A minibinder against an AraC-like DNA-binding protein

The target is an AraC-like DNA-binding protein from Bacteroidota.

Target sequence: MKVEFEIVKPDEHSSFRFLYQNKNTCEFVWQYHYHPEYELVCVLYGDGTRHVGNHLSMYQNGDLVLIGSNMPHSGFGLNATDPHEEIVVQIRPEVMKQWISDFPEMKEVALLMERSRHGIKFEGKTKKEVTKMLIGLKNVSAFEKHLGMLKVLHKLGGSEEYVMLNEQPILGELIRKHRSRLQKIFTYVENYYQEDIDIQKVADIANISVPSFCNYFKKMTHITYTEFVNRYRIQKACMLLQQDKTISEVCFECGFNNVTYFNKIFKRIVHKTPSDFRVDK

Starting binder: MTEKEMFVELLFELIPEMKYEIKKTGNPKVKYLLTQAEELLAEVEASESDEVSSDSFFRYFLLKMGLARAQ

Modelled complex:
């Protein structure tokens, strides 16, 4: 599913965004999107769809959900029927860190923010009480909203009345980019290790230049691409040596072009010759 | 974010995928891969280094491709 980046800005004269909206005052239509800010969504009234990370479900008679930094999600009011009202609070990670760091009384809030990487739905008394607290903050000063949000977060952090919406945390964009690039490289090696090594081709698949690919791959894996492919070829050779095949047949089947080089690489990696490896099984 | 922390996050993504596949299909090859992934995670977490060895990264590659073949 394609996800779009949203630019979020704090309210004027505030360190965070506190937004009240209803279906008649907002033509907000956010598809699946993400932003660095933590997001607390409180549906005050209404029914709709909850799409947070990979979780999709329905809510009735309101909702209270905490969404972690950079976690993909859709707007809560998209498929809602009238009436529908919500409060959305968006807090930058650097602001959240400043609220938590060096304050032992905020320990539970720190743990809450780590749990929010799964998306958290609050229930029971916590949902009712925090909803009331947030309503009380709609028309107060920025200073009172600041104090009130610290109280809200502390209340949420101390609560056991919640369900995690995703079993796995949703990774940040940097990790997601590295994962995606690694997956493409790995798939290419799996599919083409038998063929001549073509660094240009794998760099194109990774969507970077050859020099950038070589630097990236060495930094991530601590060996060259050629060494990585040869190590995979040798692992395949170890499996094939258990079959009724000549050493020469195994060599060429794994993608090596001559037996002398194959024997050298095999001994370097396995610490035995192919012949000795087969006998010792 | 250290190299070790990033690598641990990659394993935290992979292990639940394996558990889900086991729950869905019961595939014994994936059960074996899960054991190997959990051993790798334990080894990396026990290491005092913030760096990840080339052997650890190669093992991750094998686990990832093994899971892809089983799906």

All structures and binding effects here are computed rather than measured, and may be mistaken.

The first candidate carries the binder swaps Glu9Asp/Ser54Tyr and is disfavored by the calculation, so the starting design remains the template, the best so far. There, Glu9 in helix 1 rests against target Leu171 and Ile175, and Ser54 in helix 3 against target Ile223. The candidate cannot be placed reliably, leaving the shorter acid and the bulky ring both suspect.

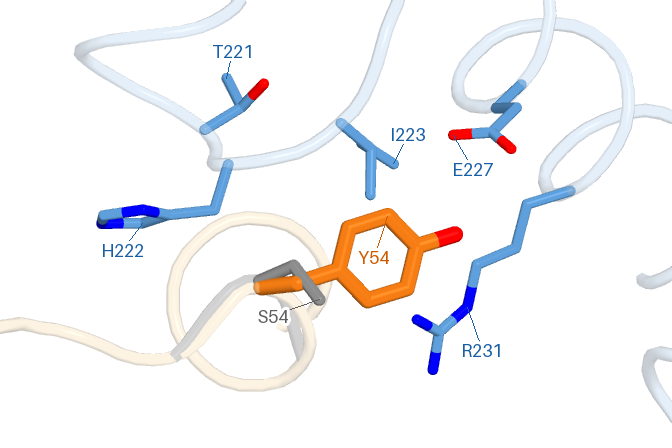
Ser54Tyr overlaid on the template pose near target His222 and Ile223, with the old side chain gray, the new orange and target residues blue. Dashes in these pictures mark polar contacts in a single prediction; some don't hold up in repeat predictions, and the text doesn't count them.

Glu17Ile/Met65Tyr is expected to be a weaker binder. In the template, Glu17 has no steady partner, while Met65 lies against target Phe186 and Glu190. A rigid ring may fit there less well than flexible methionine, but no dependable pose emerges to separate the swaps.

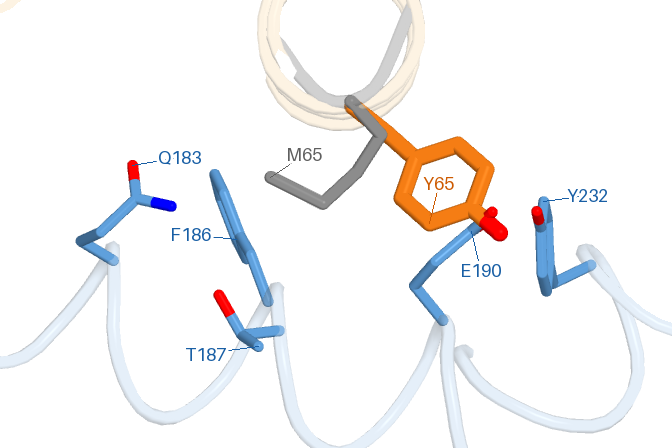
Met65Tyr overlaid on the template pose near target Phe186 and Glu190.

Asp55Glu/Met65Ser is less likely to bind, by the model. Binder Asp55 only grazes target Arg231, whereas serine at 65 removes much of the side chain that meets target Phe186. Lost packing is a plausible cause, although the candidate's placement is uncertain.

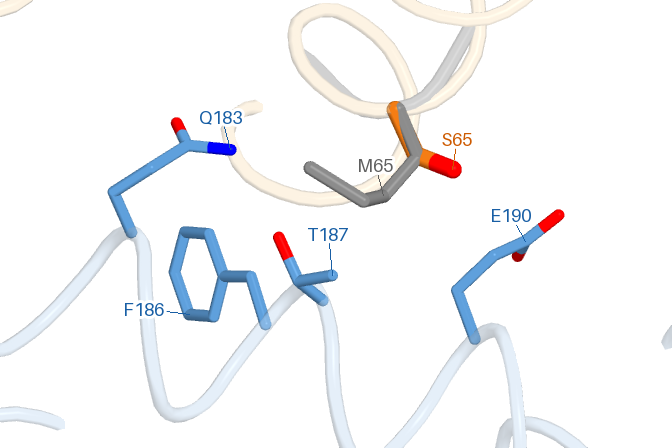
Met65Ser overlaid on the template pose near target Phe186 and Glu190.

The single swap Lys64Asp is favored by the calculation and becomes the template. Lysine simply leans on target Phe186. Aspartate keeps that contact and adds a salt bridge to target Arg179 and a hydrogen bond to Gln183. The pose shifts: binder Glu13 pairs with target Arg176 and binder Glu17 with Arg179, while binder Phe61 leaves target Val189. An acid probably suits this arginine-bearing stretch better than another positive charge.

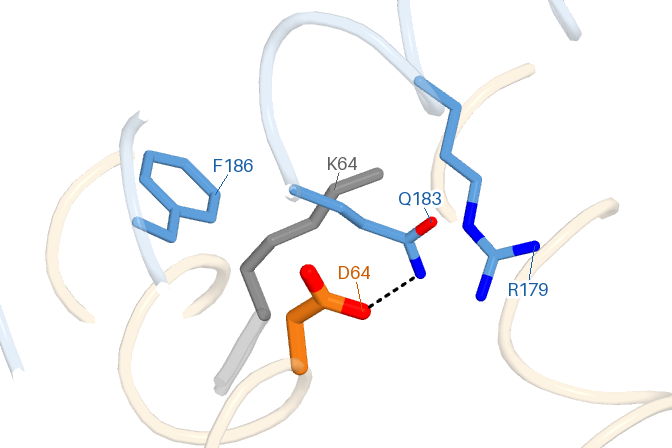
Lys64Asp with target Arg179, Gln183 and Phe186.

Asp50Glu/Met65Arg is expected to be a much stronger binder, and both swaps pass into the template. Arginine retains methionine's packing against target Phe186 and Glu190, and adds a hydrogen bond to Thr187 and a salt bridge to Glu190. Binder Phe61 also regains target Val189. Loop position 50 has no lasting contact in either form, which suggests that arginine's long stem and charged tip matter more, though the pair does not prove it.

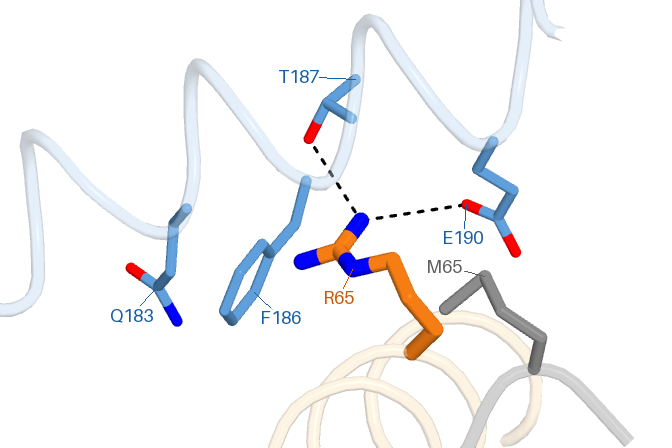
Met65Arg with target Phe186, Thr187 and Glu190.

Phe57Glu/Arg65Asp is strongly disfavored by the calculation. The template's Phe57 nestles among target Leu182, Phe186, Met220, Thr221 and Phe228, a largely nonpolar site where burying a charge should be costly. Aspartate at 65 would meanwhile face target Glu190 with a like charge. Either could explain why no credible pose is found.

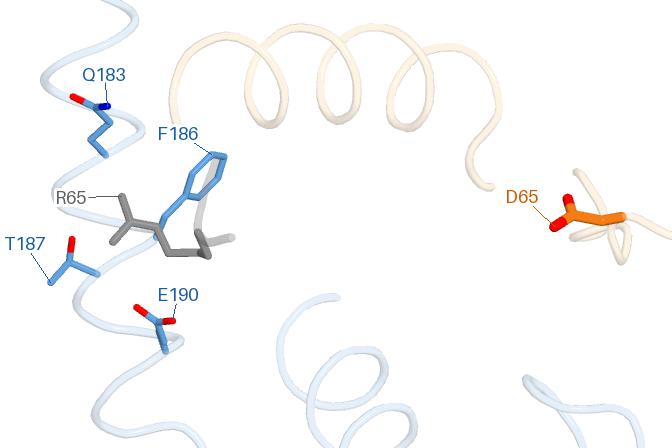
Arg65Asp overlaid on the template pose near target Thr187 and Glu190.

With Glu13Lys/Phe61Trp, the model makes binding far less likely. Binder Glu13 bridges to target Arg176 and Arg179, which lysine would tend to repel. Binder Phe61 sits among target Phe186, Val189, Phe228 and Tyr232, where tryptophan may be too large. The candidate has no reliable pose, and the blame cannot be divided.

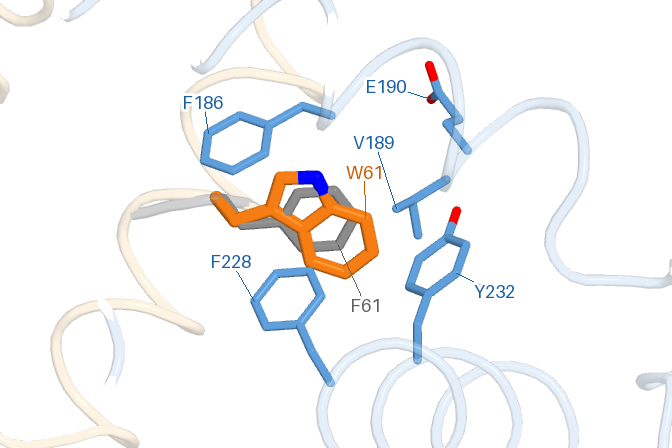
Phe61Trp overlaid on the template pose near target Phe186, Val189, Phe228 and Tyr232.

Phe12Tyr leaves predicted binding about the same, and the template is kept. Neither ring makes a steady contact with the target, so the added hydroxyl seems to have little to gain or disturb.

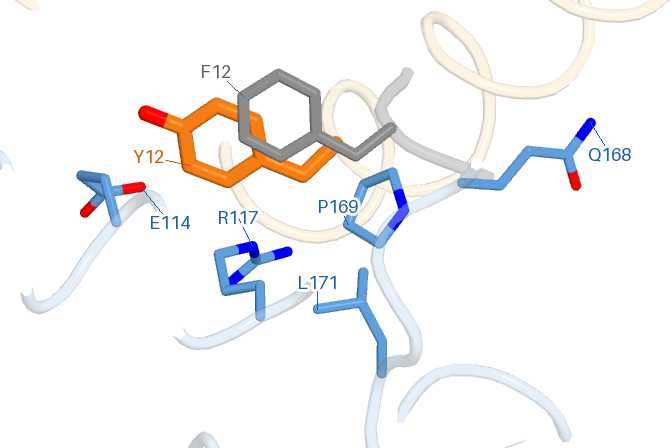
Phe12Tyr with target Glu114, Arg117 and Leu171.

Arg65Asn is expected to give a much weaker binder. Asparagine still touches target Glu190 but gives up the salt bridge, the hydrogen bond to Thr187 and the packing against Phe186. Binder Phe61 loses target Val189 as well. This swap isolates the value of Arg65, and suggests that polarity is no substitute for reach and positive charge.

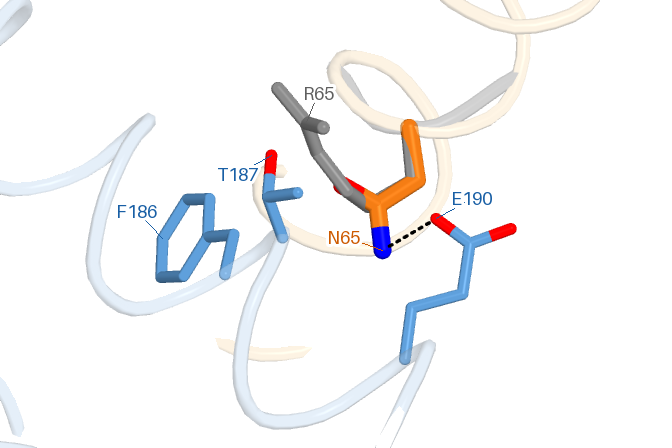
Arg65Asn with target Phe186, Thr187 and Glu190, the template overlaid on the new pose.

For Leu41Ile/Phe57Tyr, the calculation is strongly unfavorable. Binder Leu41, in helix 2, has no regular target partner, while tyrosine would bring a hydroxyl into the mostly nonpolar site around binder position 57. That hydroxyl may go unsatisfied, or the branched isoleucine may unsettle the binder's own helix. Without a trustworthy pose, both readings stay open.

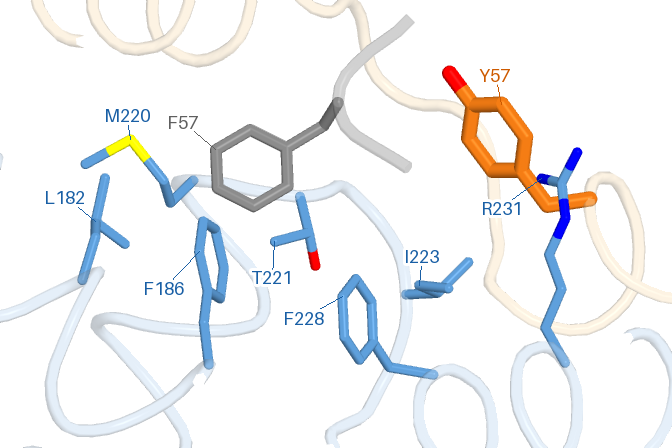
Phe57Tyr overlaid on the template pose near target Leu182, Phe186, Met220 and Phe228.

Glu13Leu/Glu45Gln is more likely to bind, by the model, and becomes the template. Binder position 13 surrenders its salt bridges to target Arg176 and Arg179 and its contact with Leu171, and the leucine lies against target Ile175 and Arg179. Nonpolar packing may repay the loss, since exposed salt bridges compete with water. Position 45 in helix 2 has no steady target contact before or after, but an indirect contribution cannot be excluded.

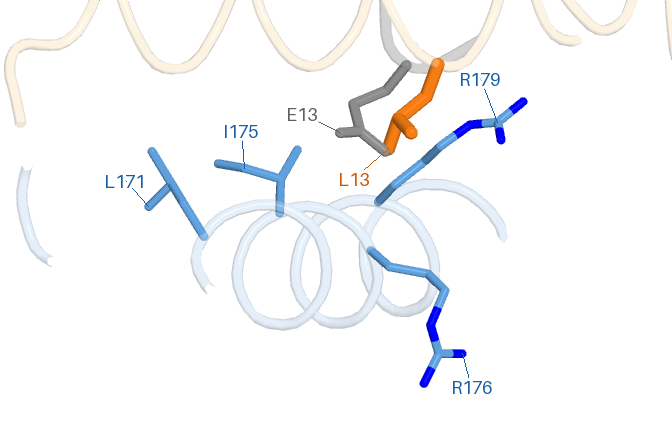
Glu13Leu with target Leu171, Ile175, Arg176 and Arg179.

Phe58Arg/Phe61Tyr is heavily disfavored by the calculation. In the template, Phe58 covers target Phe228, Arg231 and Tyr232, next to the site that holds binder Phe61. The candidate adopts a different pose in which neither new residue keeps hold of the target. A positive charge beside target Arg231 and a hydroxyl in a nonpolar pocket could both contribute.

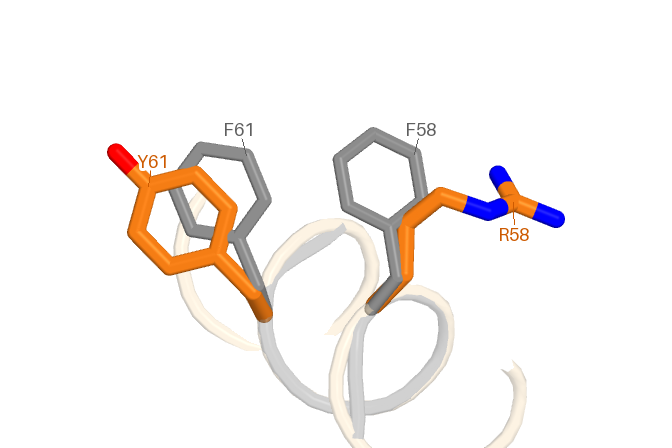
Phe58Arg/Phe61Tyr, the template overlaid on the new pose, with no target residues drawn.

Phe57Trp is expected to bind about as well as the template and is not carried forward. Tryptophan keeps target Leu182, Met220 and Thr221, loses Phe186, and donates a hydrogen bond to the Met220 backbone. Gain and loss appear to balance. Since a larger ring fits, size alone is unlikely to explain the earlier result with tyrosine.

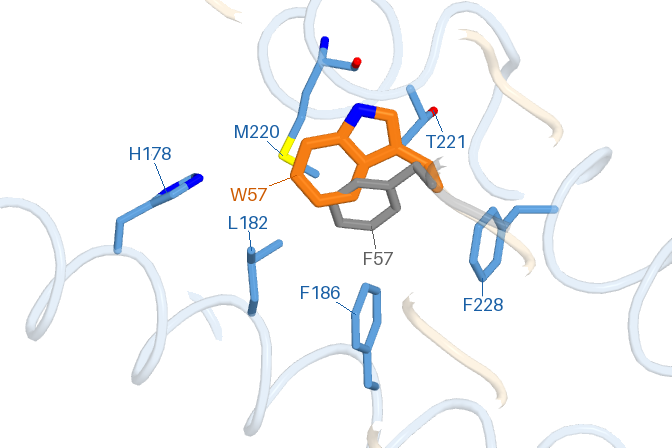
Phe57Trp with target Leu182, Phe186, Met220 and Thr221.

Phe61Leu makes binding much less likely in the model. Leucine retains target Phe186 and Phe228 and picks up Leu182, but no longer reaches Val189 or Tyr232. The binder shifts, drawing its Leu10 away from target His178 and Leu182, and its Phe57 from target Phe186. Hydrophobicity alone seems insufficient here, and the ring may help seat both helices.

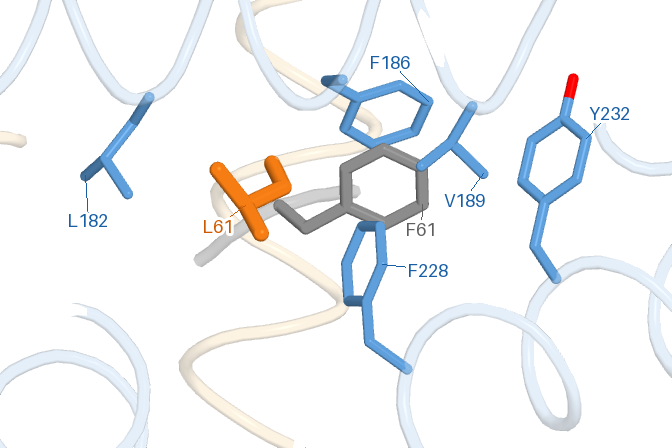
Phe61Leu with target Leu182, Phe186, Val189, Phe228 and Tyr232.

From Glu3Asp/Phe61Ile, a far weaker binder is expected. Aspartate at 3 preserves the hydrogen bond to target His222, though not the packing against it. Isoleucine, like leucine, misses target Val189 and Tyr232, and binder Leu10 and Ser54 lose contacts too. The resemblance to Phe61Leu points toward position 61, without clearing the other swap.

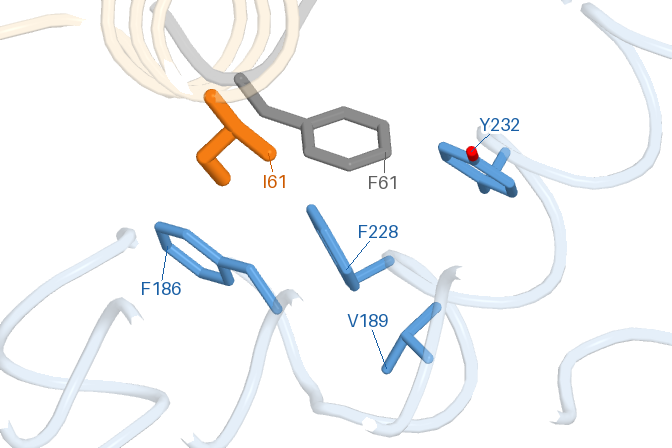
Phe61Ile with target Phe186, Val189, Phe228 and Tyr232.

Leu10Arg is strongly disfavored by the calculation. Leucine fits against target His178, Arg179 and Leu182, whereas arginine only brushes His178, Leu182 and Met220. As the pose moves, binder Met1 and Met6 lose packing contacts, and binder Asp64 loses its hydrogen bond to target Gln183. A long cation probably fits poorly in a packed site beside target Arg179.

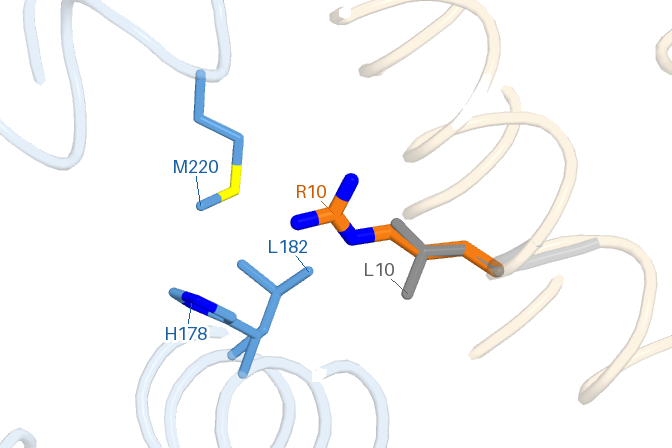
Leu10Arg with target His178, Leu182 and Met220, the template overlaid on the new pose.

Glu17Arg/Ser54Ala is less likely to bind, according to the model. At binder position 17, a salt bridge to target Arg179 gives way to two neighboring positive charges, and binder Asp55 loses its bridge to target Arg231. Alanine touches target Ile223 as serine does, so the charge reversal is the likelier cause, though it is not tested alone.

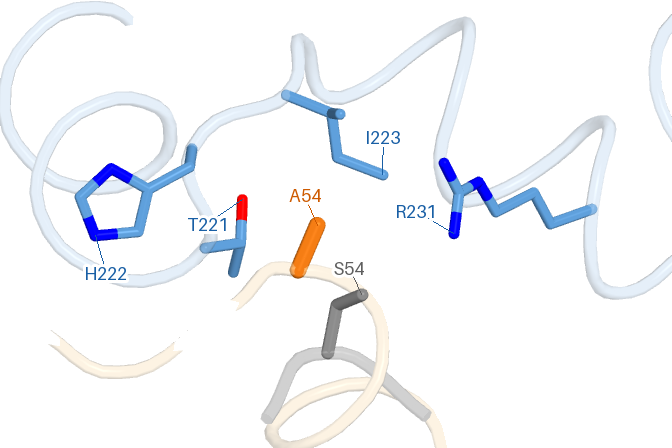
Ser54Ala with target His222, Ile223 and Arg231.

The best design overall carries Glu13Leu/Glu45Gln/Asp50Glu/Lys64Asp/Met65Arg. It has a confidently modelled interface and is expected to be a much stronger binder than the start.

Final binder: MTEKEMFVELLFLLIPEMKYEIKKTGNPKVKYLLTQAEELLAEVQASESEEVSSDSFFRYFLLDRGLARAQ

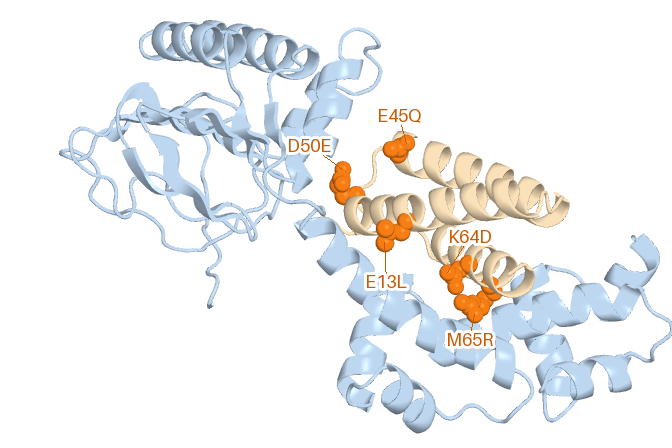
The whole final complex, target pale blue and binder pale orange, with side chains that differ from the start as orange spheres.

Against this target, the predictions favor an aromatic core on binder helix 3, with positions 57, 58 and 61 covering the surface around target Phe186, Phe228 and Tyr232. Position 61 does best with phenylalanine, while 57 accepts phenylalanine or tryptophan. Beside this core they favor matched charges: binder Asp64 near target Arg179 and Gln183, and binder Arg65 reaching target Thr187 and Glu190. On helix 1, the preferred design places leucines at 10 and 13 against the target helix spanning Ile175 to Leu182, with an acid at 17 facing Arg179.

The predictions argue against aliphatic replacements at binder position 61, short side chains at 65 and arginine at 10. On the weaker evidence of paired swaps, they also discourage charges or hydroxyls in the aromatic core, and positive residues at binder positions 13 and 17, opposite the target's arginines.